User: The target is an HTH luxR-type domain-containing protein from Pseudomonas.

Target sequence: MRTALVECLHARGSPLSDRELEVLKWSAMGKTAWEIGQLISISEPTVKFHFSNIYKKLQVTSRAQALSHTISHGWI

Starting nanobody, numbered sequentially along the chain: EVQLVESGGGLVQPGGSLRLSCTTSTSIFSLPVFGWYRQAPGKQRELVASIFDEANINYADSMKGRFTISRDNARNTVFLEMNNLTTEDTAVYYCNADEIDEDGDMTPYWGQGTQVTVSS

Backbone model:
């Protein structure tokens, strides 16, 4: 049986976790990795770790591609 | 420009252990994320583990508890300790580094790979 956390992470059909979507929402508002870290109380390197995971999941390498992909699917 | 060189692969018996090393051509203090991936014959390349620091490590579910990723910034080296190996772990193992610039764009770097073969 899948845990409630795992079910929550896949509830929208998105491959991205809730934290990864949160990072992208701030990035869509023009926030830098450092600024995102301040906003959600994690380090800048941790934000960059999330970006790396996001880009690998979406098979993209640019912020613009990641945002375009995510917005077009309605995930943010 | 980052170059990654893997070493430590080879032939090992089931139940055995190997330690893979990946040395970078530049200081890894400037590279936020390292990873180990593997590709078995006829399969897609898959994540084994990724690391930024001791608090930011990700393991694929199938490797959890058997494999340990670590980094030694002073030696510009990332390690993968592999324990209790089975024939299903036979693959080419690739070191990966991701650089995220100030615009939020990722540049991935890959090594050439090192063969790990688990056979009786």
């Amino acid at each position: 049986m899948r845990t409630a956390l795992v079910e929550c992470l896949h509830a929208r059909g998105s491959p991205l976790s809730d934290r990864e979507l949160e990072v992208l929402k701030w990035s869509a508002m023009g926030k830098t990795a450092w600024e995102i870290g301040q906003l959600i109380s994690i380090s800048e390197p941790t934000v960059k770790f999330h970006f790396s995971n996001i880009y690998k999941k979406l098979q993209v390498t640019s912020r613009a591609q990641a945002l375009s992909h995510t917005i077009s699917h309605g995930w943010i | 420009e980052v170059q990654l060189v893997e070493s430590g692969g080879g032939l090992v018996q089931p139940g055995g252990s190997l330690r893979l090393s990946c040395t970078t051509s530049t200081s890894i203090f400037s590279l936020p994320v390292f990873g180990w991936y593997r590709q078995a014959p006829g399969k897609q390349r898959e994540l084994v583990a990724s690391i930024f620091d001791e608090a930011n490590i990700n393991y694929a579910d199938s490797m959890k508890g058997r494999f340990t990723i670590s980094r030694d910034n002073a030696r510009n080296t990332v390690f993968l300790e592999m324990n209790n190996l089975t024939t299903e772990d036979t693959a080419v193992y690739y070191c990966n580094a991701d650089e995220i610039d100030e615009d939020g764009d990722m540049t991935p770097y890959w090594g050439q790979g090192t063969q790990v073969t688990v056979s009786s």

Every structure and binding effect discussed here is a computer prediction, not a measurement.

With this nanobody as the reference, what do I100T and M106P do?

Advisor: Both sit in CDR3. I100 rests against target K48, S52 and Y55, and its backbone hydrogen-bonds to K48. M106 lies against target S52, Y55, K56 and T61, with a backbone-to-backbone hydrogen bond to T61. Predicted affinity is much lower, and no reliable binding pose emerges. Both mutations remove hydrophobic bulk, and proline may also disrupt the backbone pairing, but their effects cannot be separated.

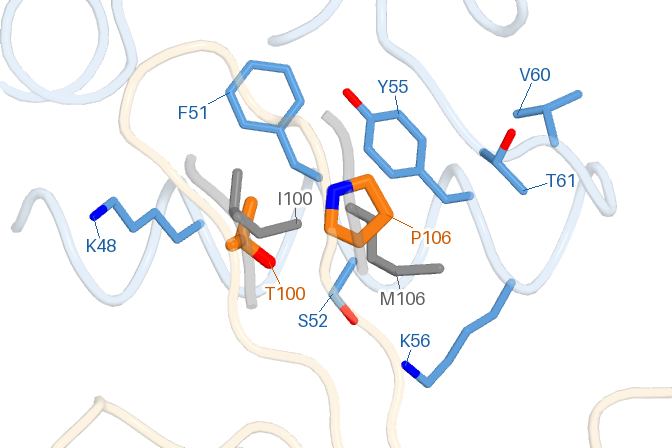
I100T and M106P near target K48, S52, Y55, K56 and T61, with old side chains gray, new ones orange and target residues blue. In every panel, a dashed line is a polar contact in that particular model; the discussion ignores those that don't recur across predictions.

User: What about G104D with D105H?

Advisor: In CDR3, G104 makes a backbone hydrogen bond to target Y55, while D105 touches target S62 and hydrogen-bonds to the backbone of R63. This mutant is expected to be a far weaker binder. D104 keeps the Y55 bond, contacts target F51 and forms salt bridges with K48 and R63. H105 bonds to target T61 instead of R63, and binder I100 loses its K48 bond and Y55 contact. The new salt bridges apparently cannot make up for a disturbed loop.

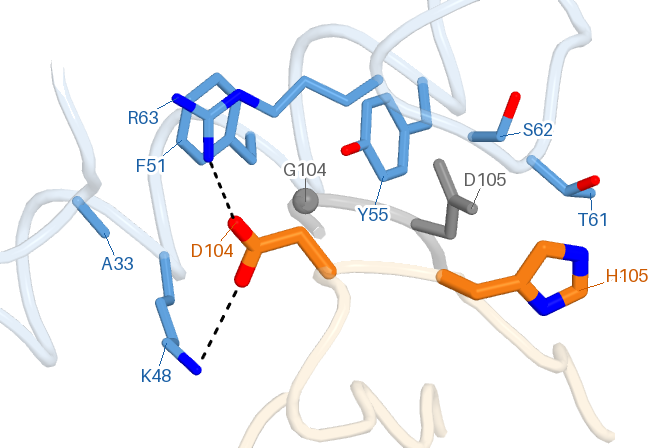
G104D and D105H with target K48, F51, Y55, T61, S62 and R63.

User: And D105E with M106A?

Advisor: D105 holds target S62 and R63, and M106 spans the neighboring patch from S52 to T61. Predicted affinity falls sharply. The nanobody adopts a different pose, with E105 forming a salt bridge to target R19 and A106 only brushing I42 and T46. Lengthening the acid while trimming the methionine probably removes the fit that anchors CDR3.

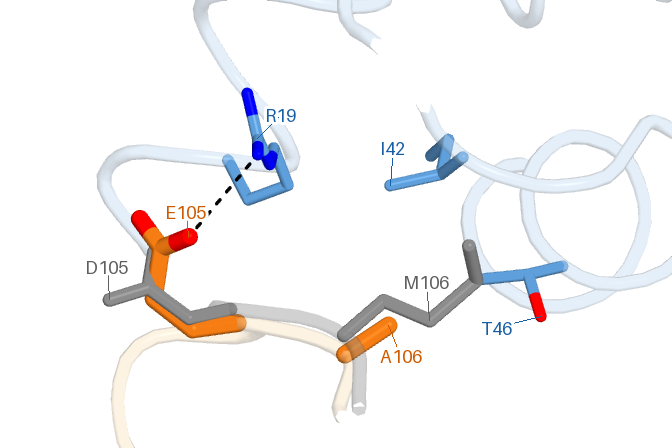
D105E and M106A near target R19, I42 and T46, with the old binder laid onto the new pose.

User: How does G104S with D105T fare?

Advisor: These replace the residues bonded to target Y55 and the R63 backbone. The mutant is expected to be a weaker binder. S104 retains the Y55 bond and adds contact with target F51, but T105 merely grazes T61 and S62. Losing the R63 bond is a plausible cause, though the serine may contribute.

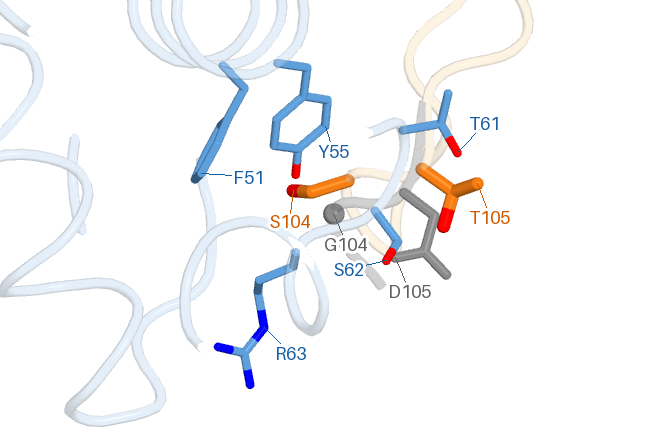
G104S and D105T beside target F51, Y55, T61, S62 and R63.

User: What if that pair becomes G104L and D105P?

Advisor: Again the starting contacts are G104 with target Y55, and D105 with S62 and R63. Predicted affinity is far lower, and the nanobody has no dependable placement. A bulky leucine followed by a rigid proline may prevent the turn that glycine allows, and proline cannot reproduce aspartate's side-chain hydrogen bond.

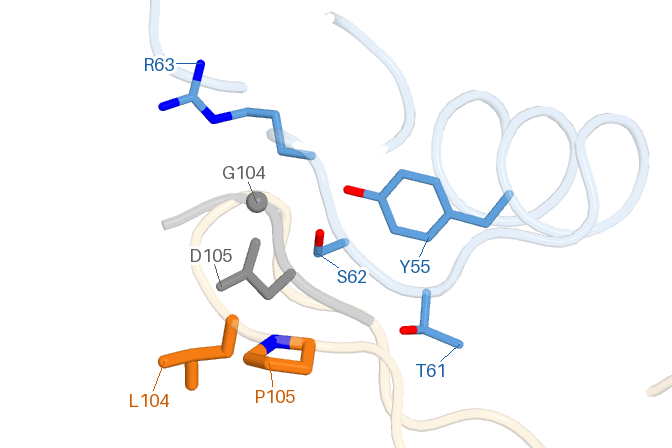
G104L and D105P with target Y55, T61, S62 and R63.

User: What happens with F52L and D98L?

Advisor: F52, in CDR2, sits against target P45 and F49. D98, in CDR3, hydrogen-bonds to target S52 and forms a salt bridge with K56. A much weaker binder is expected. L52 still reaches P45 and F49 and adds T46, but L98 hardly meets its former partners. Binder N96 also loses its K56 bond, while V33 and I100 lose some packing, despite new contacts from L47 and E102. Removing the charge opposite K56 is a likely cost, although neither mutation is tested alone.

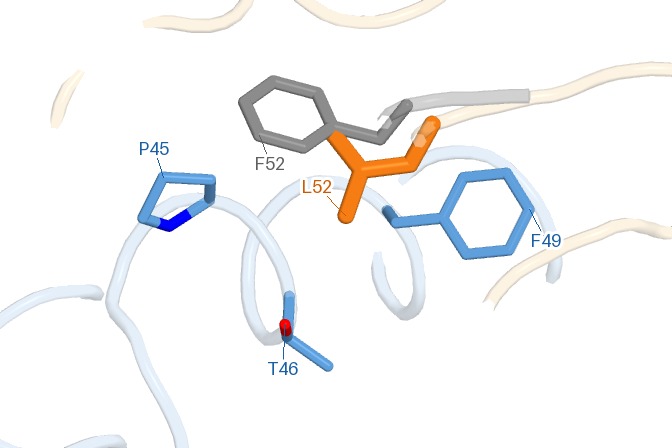
F52L with target P45, T46 and F49.

User: And V33I together with F52Y?

Advisor: V33, in CDR1, contacts target F49 and S52, and F52 covers P45 and F49. Predicted affinity is higher, so this mutant becomes the reference. Both new residues keep the same partners, and binder N58 now meets F49, though I100 loses its backbone bond to K48. Slightly larger side chains of similar chemistry may fit more snugly around the target's aromatic ring. Either mutation, or both, could be responsible.

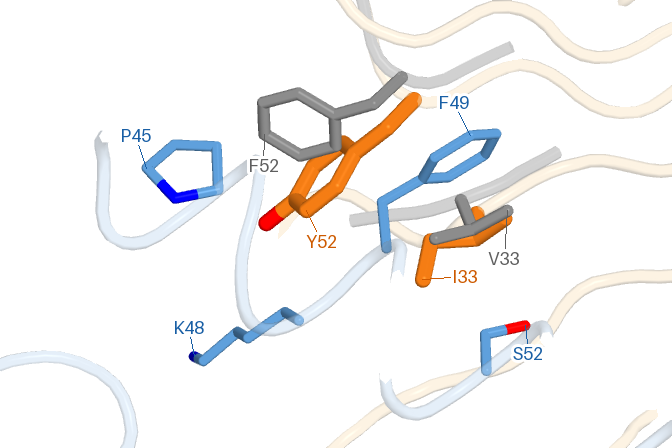
V33I and F52Y around target P45, K48, F49 and S52.

User: What does L31E do to that reference?

Advisor: L31 is in CDR1 and has no persistent contact with the target. Predicted affinity is essentially unchanged, so the mutation is not kept. E31 only skims target P45, which suggests that the position is too peripheral for its charge to matter much.

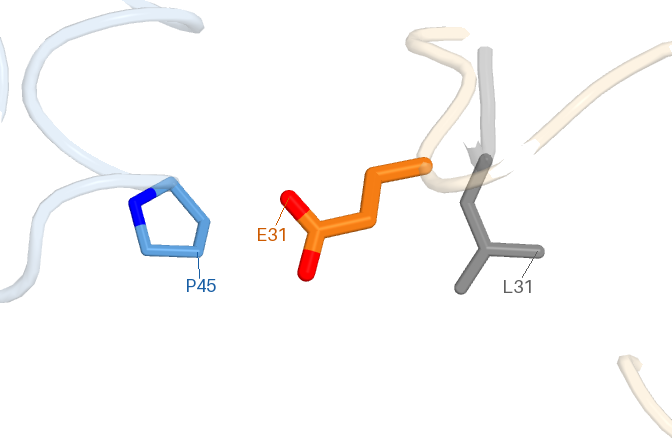
L31E near target P45.

User: How about N56G with M106T?

Advisor: In the reference, N56 of CDR2 hydrogen-bonds to target T46 and lies against T46 and F49. M106 still covers target S52, Y55, K56 and T61. The mutant is expected to bind far more weakly, and its pose is uncertain. Glycine removes the side chain facing T46, and short, branched threonine probably cannot match methionine's reach, so two parts of the interface may suffer at once.

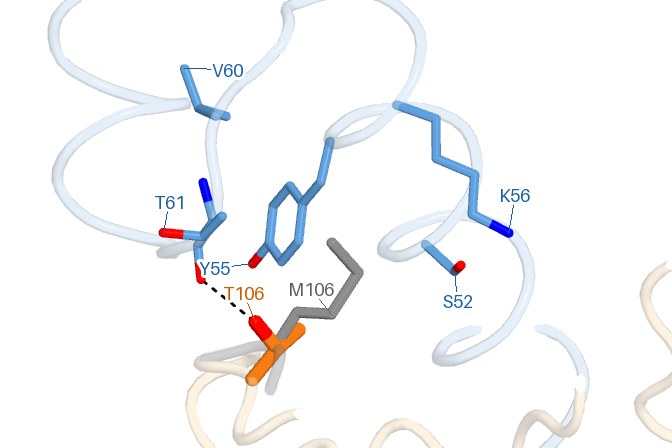
M106T with target S52, Y55, K56, V60 and T61.

User: And I57L with M106Y?

Advisor: I57, in CDR2, has only a glancing contact with target F49, whereas M106 has its extensive patch between S52 and T61. Predicted affinity drops steeply, with no convincing pose. Tyrosine may be too broad and rigid for a site suited to a slender, flexible chain. That fits the results with proline, alanine and threonine here, though each comes with a second mutation.

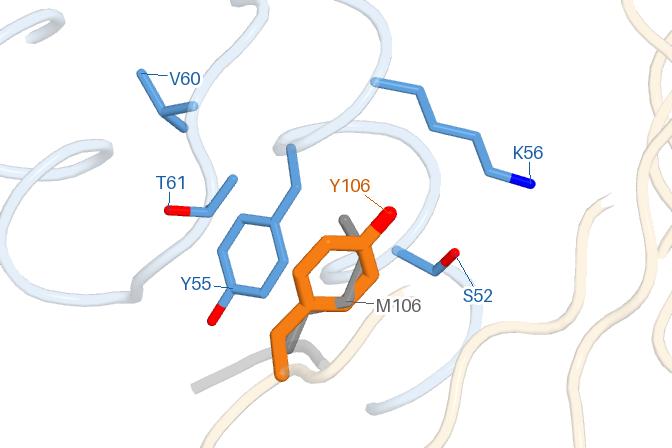
M106Y with target S52, Y55, K56, V60 and T61.

User: What is the effect of P32L?

Advisor: P32, in CDR1, touches target K48 in the starting design but has no consistent contact in the current reference. The mutant is expected to be a stronger binder and becomes the new reference, retaining V33I and F52Y. L32 makes no consistent contact either, so contacts do not explain the gain. Replacing proline might let CDR1 position the neighboring I33 better, but that is speculation.

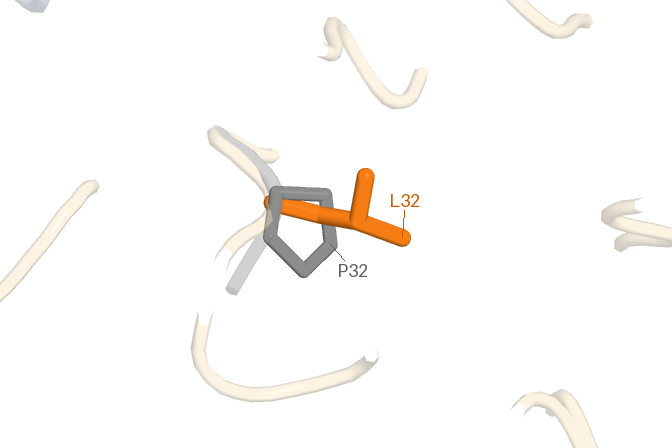
P32L, with no target residue close enough to be drawn.

User: What about D105T on its own?

Advisor: D105 still touches target S62 and bonds to the R63 backbone. Predicted affinity is lower. T105 loses that bond and makes only faint contact with T61 and S62, as it does alongside G104S, so this mutation could account for that earlier decline. Aspartate's length and carboxylate appear well suited to accepting a backbone hydrogen bond here.

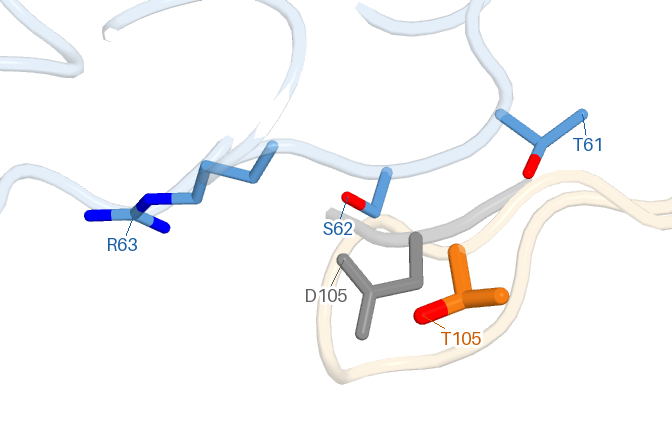
D105T beside target T61, S62 and R63.

User: And P108T?

Advisor: P108, late in CDR3, rests on target T61. A weaker binder is expected. T108 has no lasting target contact, although binder I100 picks up Y55. The proline ring probably offers both a small nonpolar surface for T61 and some stiffness for the loop.

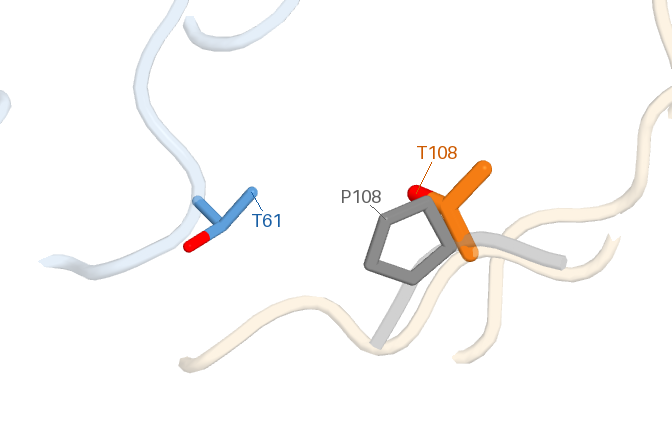
P108T next to target T61.

User: What do D53S and I57N do?

Advisor: Both lie in CDR2, where D53 just brushes target P45 and I57 just brushes F49. Predicted affinity goes down. S53 loses its slight contact, N57 keeps its own, and binder I100 gains contact with target Y55. These small shifts do not explain the result, though the original residues may help maintain the shape of CDR2.

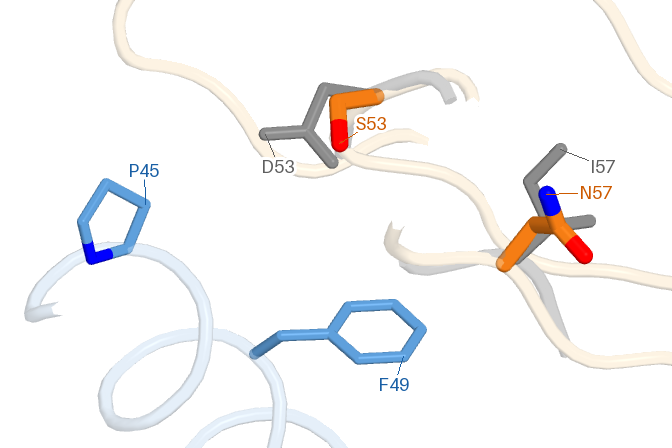
D53S and I57N near target P45 and F49.

User: How about S30R with A55R?

Advisor: Neither S30 in CDR1 nor A55 in CDR2 makes regular contact with the target. The mutant is expected to bind about as well as the reference and is not adopted. Neither arginine finds a steady partner, so the added charges probably face solvent.

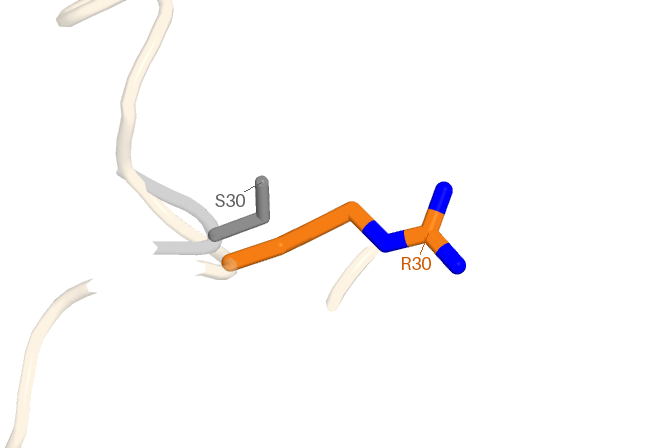
S30R, with no target residue near enough to be shown.

User: And E102D?

Advisor: E102 is in CDR3 but has no stable target contact. Predicted affinity stays about level, and the reference stands. D102 is likewise unengaged, so shortening the side chain while keeping its charge seems to matter little.

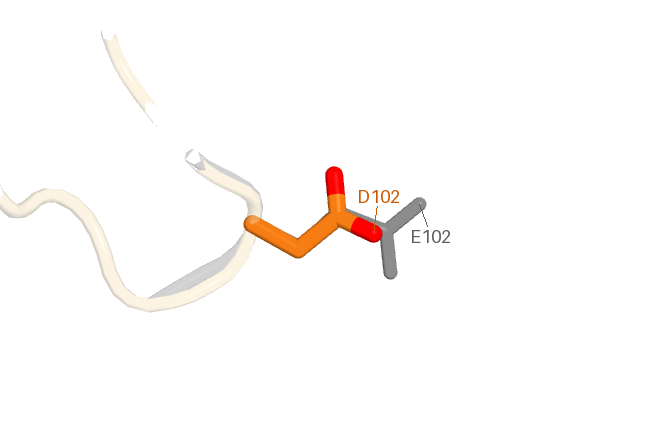
E102D, with no target residue within drawing range.

User: Which design is best overall, and what does this target want from a binder?

Advisor: The best design carries P32L, V33I and F52Y. Its predicted affinity is much higher than that of the starting nanobody, and its interface is modelled with confidence.

Final sequence: EVQLVESGGGLVQPGGSLRLSCTTSTSIFSLLIFGWYRQAPGKQRELVASIYDEANINYADSMKGRFTISRDNARNTVFLEMNNLTTEDTAVYYCNADEIDEDGDMTPYWGQGTQVTVSS

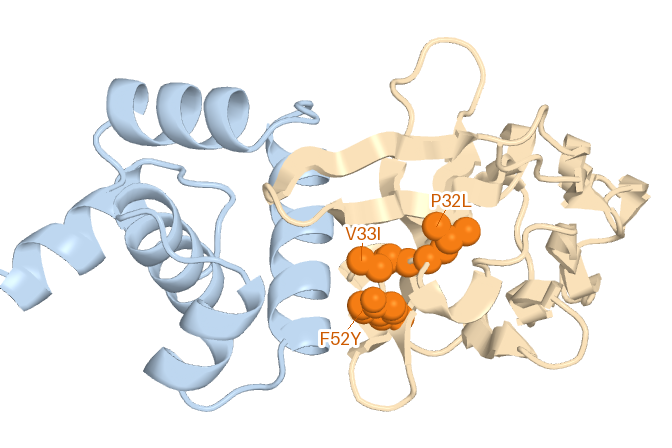
The whole final complex, with the target pale blue, the binder pale orange and side chains that differ from the start as orange spheres.

The predictions favor close packing around the target's helical P45 and F49. Binder I33 and Y52 supply aliphatic and aromatic surface, S50, N56 and N58 also border F49, and N56 hydrogen-bonds to target T46. Leucine is preferred to proline at binder position 32, apparently for an indirect reason.

Target S52 and K56 are served by polar partners: binder D98 bonds to S52 and balances the charge of K56, which also meets N96 and framework Y37. Nearby, hydrophobic I100 lies against target K48 and S52.

Toward target Y55 and the stretch from T61 to R63, the predictions favor the original CDR3: glycine at 104, aspartate at 105 for the R63 backbone, flexible methionine at 106 and proline at 108. Single mutations support D105 and P108, while the case for D98, I100, G104 and M106 rests on their contacts and on double mutants.

Binder positions 30, 31, 55 and 102 tolerate the substitutions tried without an expected gain. The changes to avoid are those that reshape the CDR3 segment from 104 to 108, even when they add salt bridges, those that remove the acid facing K56, and the paired D53S and I57N in CDR2.